Client: The site on our target, the molybdopterin synthase sulfur carrier subunit from Bacteroidota, mixes greasy side chains with charges and exposed backbone. How does a nanobody cover the former without stranding the latter?

Target: MPTLIIPTPLRKFTDSQGTFSAPADTVKSLLASLAEAHPGLKPHLFEDSGALRSFIRVYVGDEDIHALQGEDTPLDGRDDVSIIPAIAGGVGRSIL

Starting nanobody: EVQLVESGGGLVQAGGSLRLSCVASGIMMKKEDNAWYRQPPGNERDWVATIHPMNRVYADSVKGRFTVSRDNAKNTLYLQMNSLEPEDTATYYCWDPFGPIWGQGTLVTVSS

Backbone model:
């Protein structure tokens, strides 16, 4: 199962867990499983439309998914996925 | 008192190198995650690099040029910056999740 690394400021919404693992074929399905398991994360990661917030970056290993296939980026059981709050001012301040 | 204090900034020519340090006091740096952000003049504070216990992740604009590291014995976070470009000009901030807290910043100016 791929492993998602949760930034420390969001761990208050994941029962203090620093990682999340679930069966997932893509980044999109992993993020969906995370939000299902921890609904308190939704407003911090997603717009009301369901799109990722613009200040959130997602990395698979050392690659930004924007340089890959976006949320359709395939995952395997060895992949580490990182959620990165990429902008600390403005709207990103709510996480940092 | 809990503080992060950055140092090592300065003026450097393009292609040069700098090493930034961030010393924590009043807390021990956690072994989970620490980060560097930077604020270019007139812009938002943008993410640069994050260090996790088993992983390091970099913004695409600095990947291959910057290296984040941490020395727990010295309670210090580092950013090694190589092949500097004028676009790297910014105030660099250290971040720790305790609080969370920010340092006061250290200015890096890269001249062409």
């Amino acid at each position: 199962m791929p492993t998602l690394i949760i930034p420390t400021p969001l761990r208050k919404f994941t029962d203090s867990q620093g990682t999340f693992s679930a069966p997932a074929d893509t980044v999109k399905s992993l993020l969906a499983s995370l939000a299902e398991a921890h609904p308190g994360l939704k407003p911090h990661l997603f717009e009301d439309s369901g799109a990722l917030r613009s200040f959130i970056r997602v990395y698979v290993g050392d690659e930004d998914i924007h340089a890959l296939q976006g949320e359709d980026t395939p995952l395997d059981g060895r992949d580490d996925v990182s959620i990165i709050p990429a902008i600390a001012g403005g709207v990103g301040r709510s996480i940092l | 008192e809990v503080q992060l204090v950055e140092s090592g900034g300065g003026l450097v020519q393009a292609g040069g190198s700098l090493r930034l340090s961030c010393v924590a006091s009043g807390i021990m740096m956690k072994k989970e995650d620490n980060a560097w952000y930077r604020q270019p003049p007139g812009n938002e504070r943008d993410w640069v690099a994050t260090i996790h216990p088993m992983n390091r992740v970099y913004a695409d604009s600095v990947k291959g040029r910057f290296t984040v590291s941490r020395d727990n014995a010295k309670n210090t976070l580092y950013l090694q910056m190589n092949s500097l470009e004028p676009e790297d000009t910014a105030t660099y901030y250290c971040w720790d999740p305790f609080g969370p807290i920010w340092g006061q910043g250290t200015l890096v100016t890269v001249s062409s």

Consultant: By offering each a suitable partner. All structures and binding effects here are computed predictions, not laboratory measurements. Numbering is sequential along each chain, with no antibody scheme. Each round mutates the nanobody's running best, initially this starting design.

Client: Would p.Pro97Met bind more weakly than the running best, or more strongly?

Consultant: Much more weakly, the prediction says. Pro97, in CDR3, rests against the target's Thr8. With flexible methionine there, no reliable binding pose emerges.

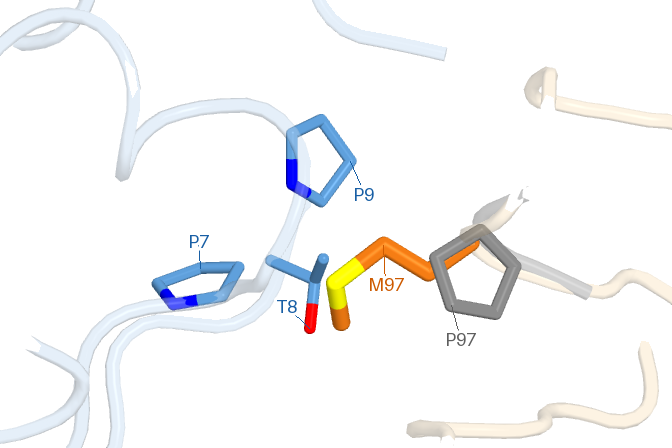
p.Pro97Met laid onto the earlier pose near target Pro7, Thr8 and Pro9, with the old side chain gray, the new orange and target residues blue. These views use one predicted model apiece and draw its polar contacts as dashes; the description keeps to bonds found in a majority of the models.

Client: Might p.Pro97Gly make this a weaker binder?

Consultant: Yes, far weaker in the model, and the pose is again uncertain. Glycine removes the ring that meets target Thr8 and probably slackens the loop.

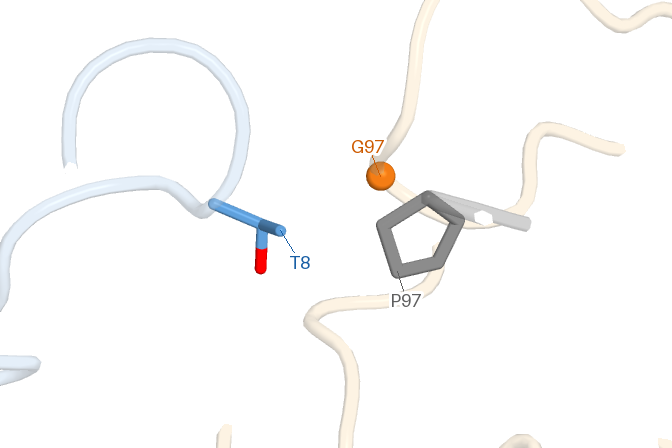
p.Pro97Gly beside target Thr8.

Client: With p.Asp33Gly, is binding tightened or loosened?

Consultant: Greatly loosened, by the look of the prediction. Asp33, in CDR1, hydrogen-bonds to target Thr8. Glycine has no side chain to do that, and no dependable complex forms.

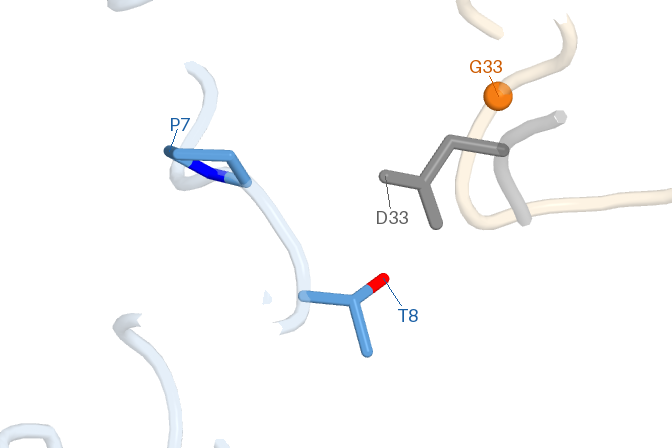
p.Asp33Gly near target Pro7 and Thr8.

Client: Does p.Pro100Ala make the binder less effective?

Consultant: Yes, much less, as modelled, with no trustworthy pose. Pro100 only grazes target Leu96, so I suspect its ring matters for shaping CDR3.

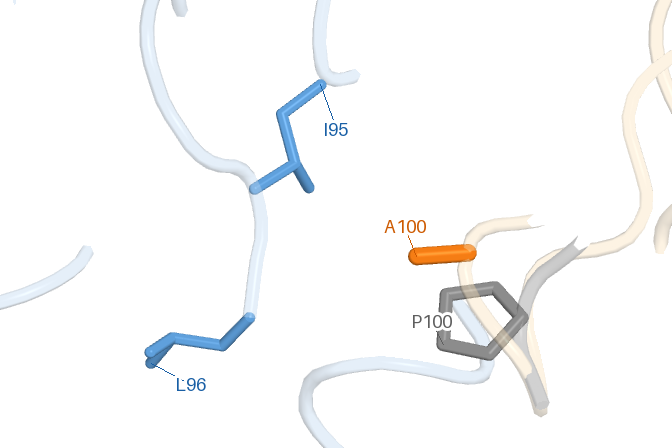
p.Pro100Ala near target Ile95 and Leu96.

Client: Rank p.Asn55Asp against the running best: which binds more strongly?

Consultant: The running best, by a wide predicted margin. Asn55, in CDR2, brushes target Ile5 and Ser82; the variant has no convincing pose. A new charge near the target's acidic Asp62 loop may be unwelcome.

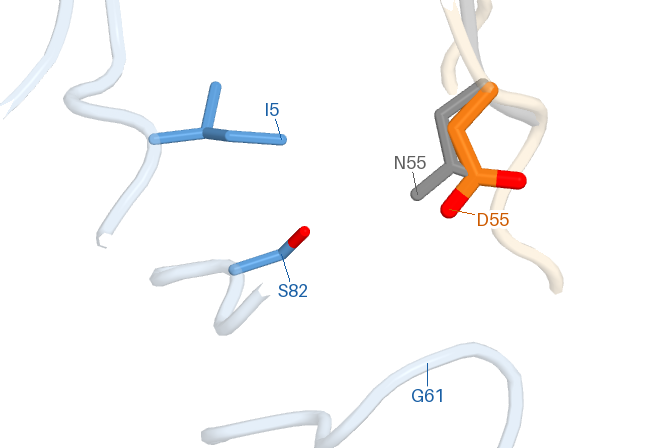
p.Asn55Asp laid onto the earlier pose near target Ile5, Gly61 and Ser82.

Client: Would p.Val57Leu bind more weakly or more strongly?

Consultant: More strongly, the model suggests, so it becomes the running best. Valine in this CDR2 position lies against target Tyr59. The longer leucine also reaches target Ile84, plausibly burying more nonpolar surface. Elsewhere, nanobody Lys63 settles against target Asp62, while nanobody Trp102 loses its packing with target Leu96.

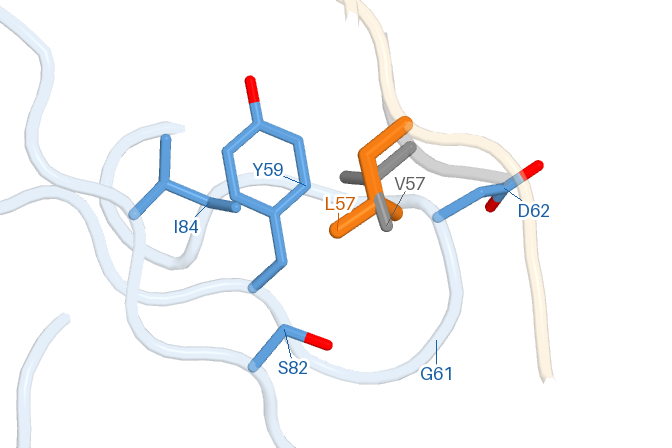
p.Val57Leu among target Tyr59, Asp62 and Ile84.

Client: Can you tell me whether p.Leu57Gln weakens binding?

Consultant: It is predicted to, severely, leaving the pose unresolved. Glutamine has the reach, but its polar amide seems a poor match for target Tyr59 and Ile84.

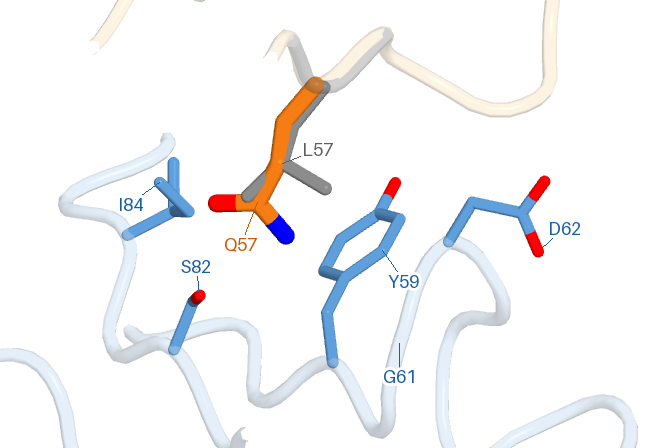
p.Leu57Gln laid onto the earlier pose near target Tyr59 and Ile84.

Client: Does p.Thr50Leu tighten or loosen binding?

Consultant: It loosens it sharply in the model. Thr50, in CDR2, skims target Ile84, whereas leucine presses on target Pro85. Nanobody Tyr37 and Arg45 gain contact with target Ile87, and nanobody Asp46 forms a salt bridge with target Arg57. But Arg45 loses its backbone hydrogen bond to target Ala88, Tyr37 leaves Ala88, and nanobody Glu44 leaves Ile87. The extra bulk apparently displaces the target's tail.

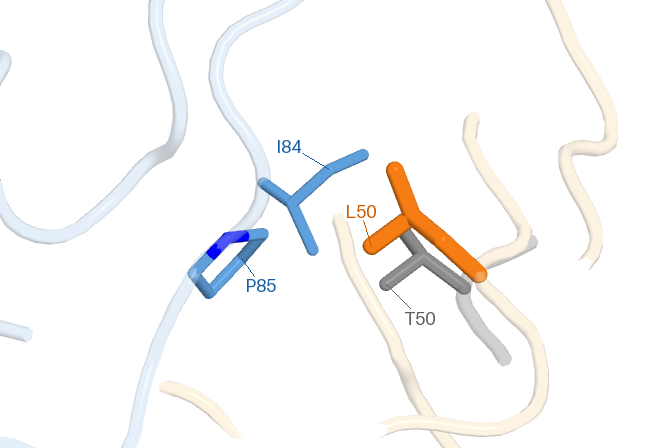
p.Thr50Leu beside target Ile84 and Pro85.

Client: Does p.Ala59Val render the binder less effective?

Consultant: No, more effective by prediction, and it joins Leu57 in the running best. The CDR2 alanine lightly touches target Tyr59; valine brushes target Arg57 too, and nanobody Leu57 now also lies against target Asp62. A snugger fit is possible, though such light contacts hardly explain the gain.

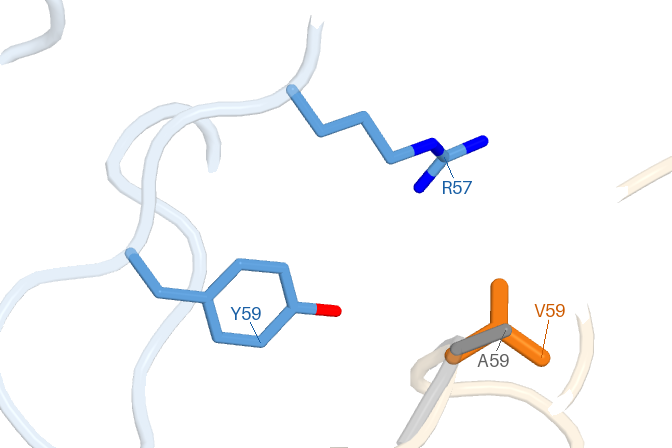
p.Ala59Val near target Arg57 and Tyr59.

Client: Which binds more strongly, p.Pro100Phe or the running best?

Consultant: The running best is computed to be far stronger. Pro100 by now sits against target Leu96, and phenylalanine yields no credible pose. As with alanine, nonpolar character seems no substitute for proline's shape.

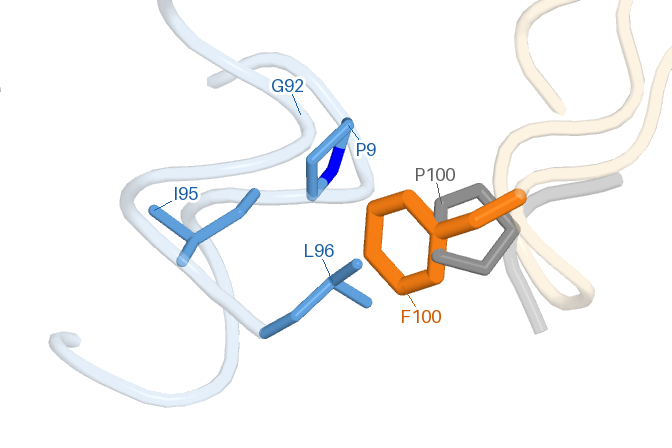
p.Pro100Phe near target Pro9, Ile95 and Leu96.

Client: Would p.Pro97Glu be weaker or stronger?

Consultant: Much weaker, going by the model. Glutamate keeps proline's packing on target Thr8, hydrogen-bonds to it and forms a salt bridge with target Arg11. Yet nanobody Glu32 loses its own bridge to Arg11, and nanobody Asp33 its hydrogen bonds to Thr8. The new acid seems to compete for partners already taken.

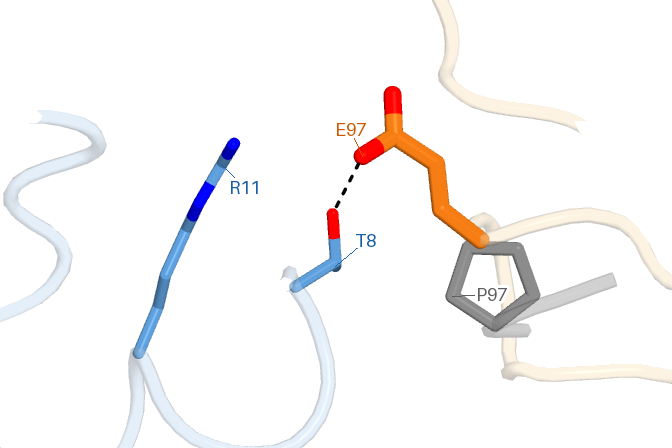
p.Pro97Glu beside target Thr8 and Arg11.

Client: I wonder whether p.Leu57Ser makes a weaker binder.

Consultant: Yes, a much weaker one is predicted, with no settled pose. Small, polar serine presumably cannot replace leucine's packing against target Tyr59, Asp62 and Ile84.

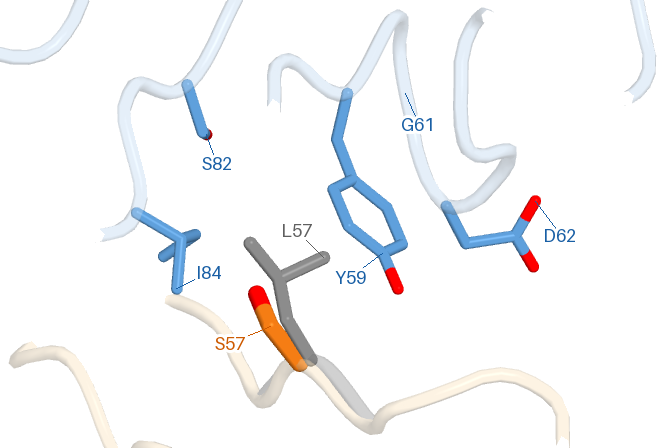
p.Leu57Ser laid onto the earlier pose near target Tyr59, Asp62 and Ile84.

Client: With p.Asn55Thr, is binding tightened or loosened?

Consultant: Seemingly neither, in the model, so Asn55 stays. Threonine drops the faint contacts with target Ile5 and Ser82, and nanobody His52 slips off Ile5. Those contacts look dispensable, which points to charge as aspartate's problem here.

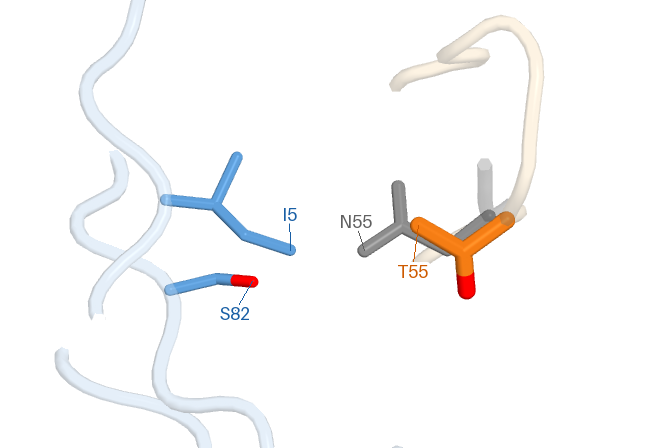
p.Asn55Thr near target Ile5 and Ser82.

Client: Does p.Thr50Asp make the binder less effective?

Consultant: Yes, far less by prediction, and the pose is doubtful. Where threonine just meets target Ile84, aspartate would probably bury a charge beside hydrocarbon.

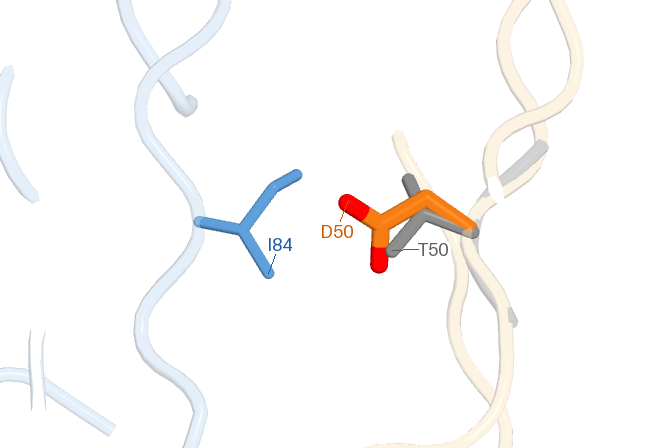
p.Thr50Asp laid onto the earlier pose beside target Ile84.

Client: How does p.Leu57Gly rank against the running best?

Consultant: The running best is expected to bind far more strongly. Glycine offers nothing to target Tyr59, Asp62 or Ile84, and no reliable pose appears. Taken with valine, glutamine and serine, this suggests a need for both bulk and hydrophobicity.

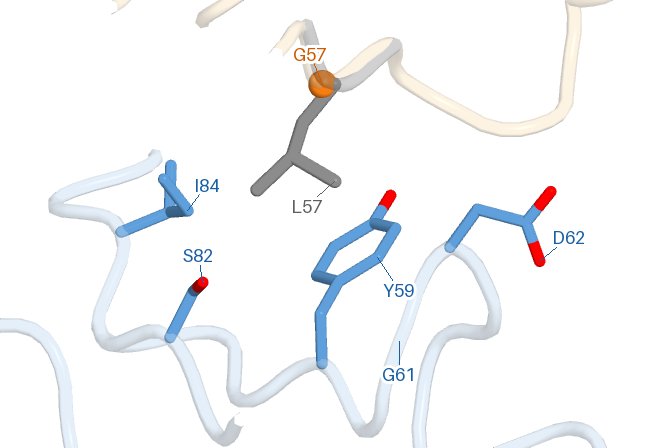
p.Leu57Gly laid onto the earlier pose near target Tyr59, Asp62 and Ile84.

Client: Would p.Glu32Thr bind more weakly or more strongly?

Consultant: Much more weakly, as computed. Glu32, in CDR1, hydrogen-bonds to target Thr8 and pairs with the charge of target Arg11. Threonine keeps no lasting contact, probably because it is short and neutral.

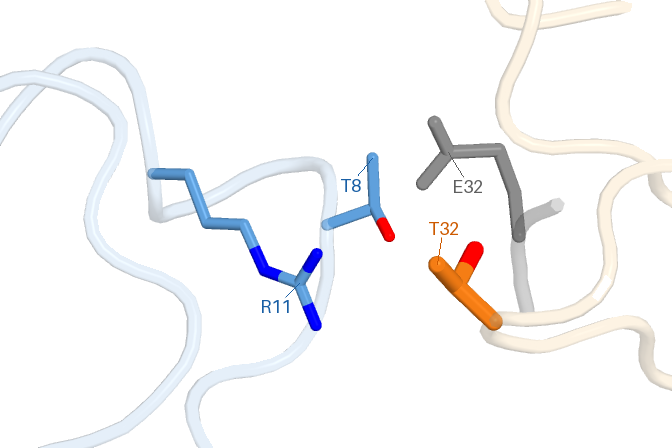
p.Glu32Thr near target Thr8 and Arg11.

Client: Might p.Pro97Arg give a weaker binder?

Consultant: Yes, far weaker in the prediction, with no dependable pose. Arginine replaces a compact ring against target Thr8 with a long, positive side chain, which target Arg11 may also repel.

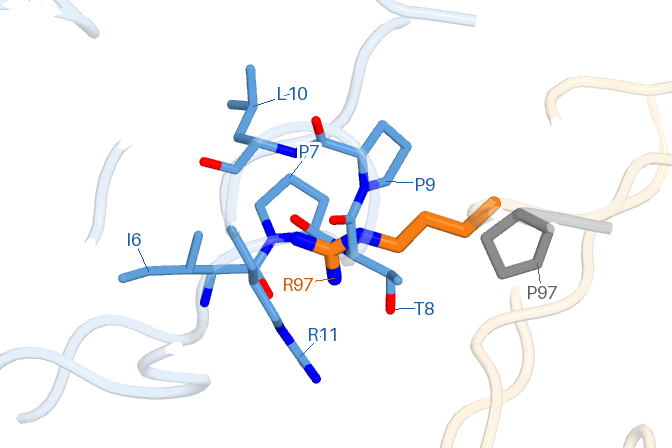
p.Pro97Arg laid onto the earlier pose near target Thr8, Pro9 and Arg11.

Client: Is binding tightened or loosened by p.Pro97Leu?

Consultant: Greatly loosened, the model indicates, and the pose is unclear. Even a nonpolar replacement fails beside target Thr8. With small, large and charged substitutes all faring badly, proline's backbone constraint is the likeliest common factor.

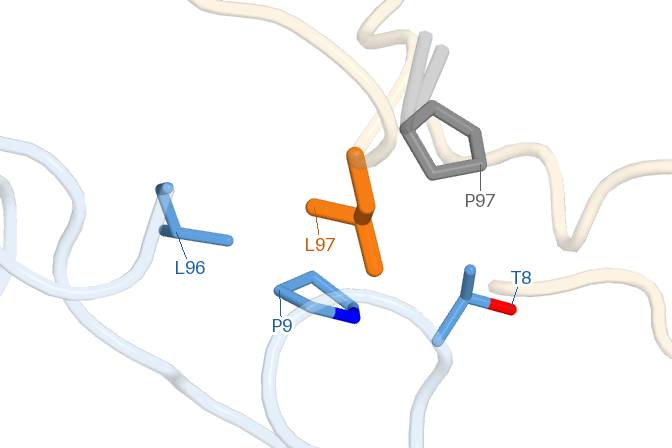
p.Pro97Leu laid onto the earlier pose near target Thr8, Pro9 and Leu96.

Client: Does p.Asp33Glu render the binder less effective?

Consultant: No, it is predicted to be more effective, and it is carried forward. Both acids hydrogen-bond to the side chain and backbone of target Thr8, while nanobody His52 loses contact with target Ile5. The longer reach may ease the bonding geometry, but the contacts alone do not explain the gain.

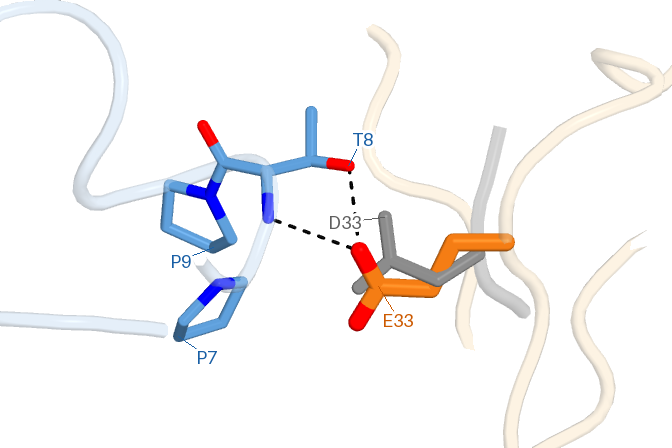
p.Asp33Glu near target Pro7, Thr8 and Pro9.

Client: Which design comes out best overall?

Consultant: The one with p.Asp33Glu + p.Val57Leu + p.Ala59Val. It is predicted to bind far better than the start, with a confidently modelled interface.

Final nanobody: EVQLVESGGGLVQAGGSLRLSCVASGIMMKKEENAWYRQPPGNERDWVATIHPMNRLYVDSVKGRFTVSRDNAKNTLYLQMNSLEPEDTATYYCWDPFGPIWGQGTLVTVSS

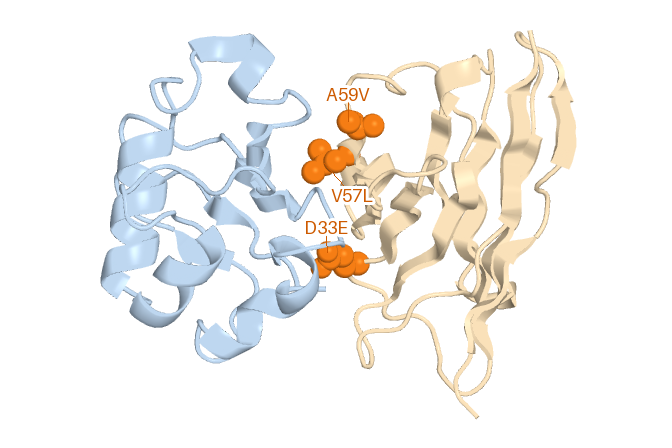
The final complex, with the target pale blue, the nanobody pale orange and side chains that differ from the start as orange spheres.

Client: So what does this target want from a binder?

Consultant: The predictions favor acids in CDR1: Glu32 to pair with target Arg11, and Glu33 to hydrogen-bond to target Thr8. In CDR2 they favor hydrophobic Leu57 across target Tyr59 and Ile84, with valine over alanine at nanobody position 59. In CDR3 they favor keeping Pro97 against target Thr8 and Pro100 against target Leu96.

Much of the remaining interface goes unmutated, so its importance is inferred from contacts. Nanobody Tyr37, Arg45 and Trp47 hydrogen-bond to the target's backbone between Pro85 and Ala88, while nanobody Trp47, Trp95 and Trp102 supply broad aromatic surfaces. Nanobody Tyr58 hydrogen-bonds through its backbone to target Tyr59, and nanobody Lys63 pairs with target Glu63.

On the nanobody, the predictions argue against replacing either CDR3 proline, removing either CDR1 acid, putting a small or polar residue at 57, adding bulk at 50, or placing an acid at 50 or 55. They also warn against new contacts that displace established hydrogen bonds and salt bridges.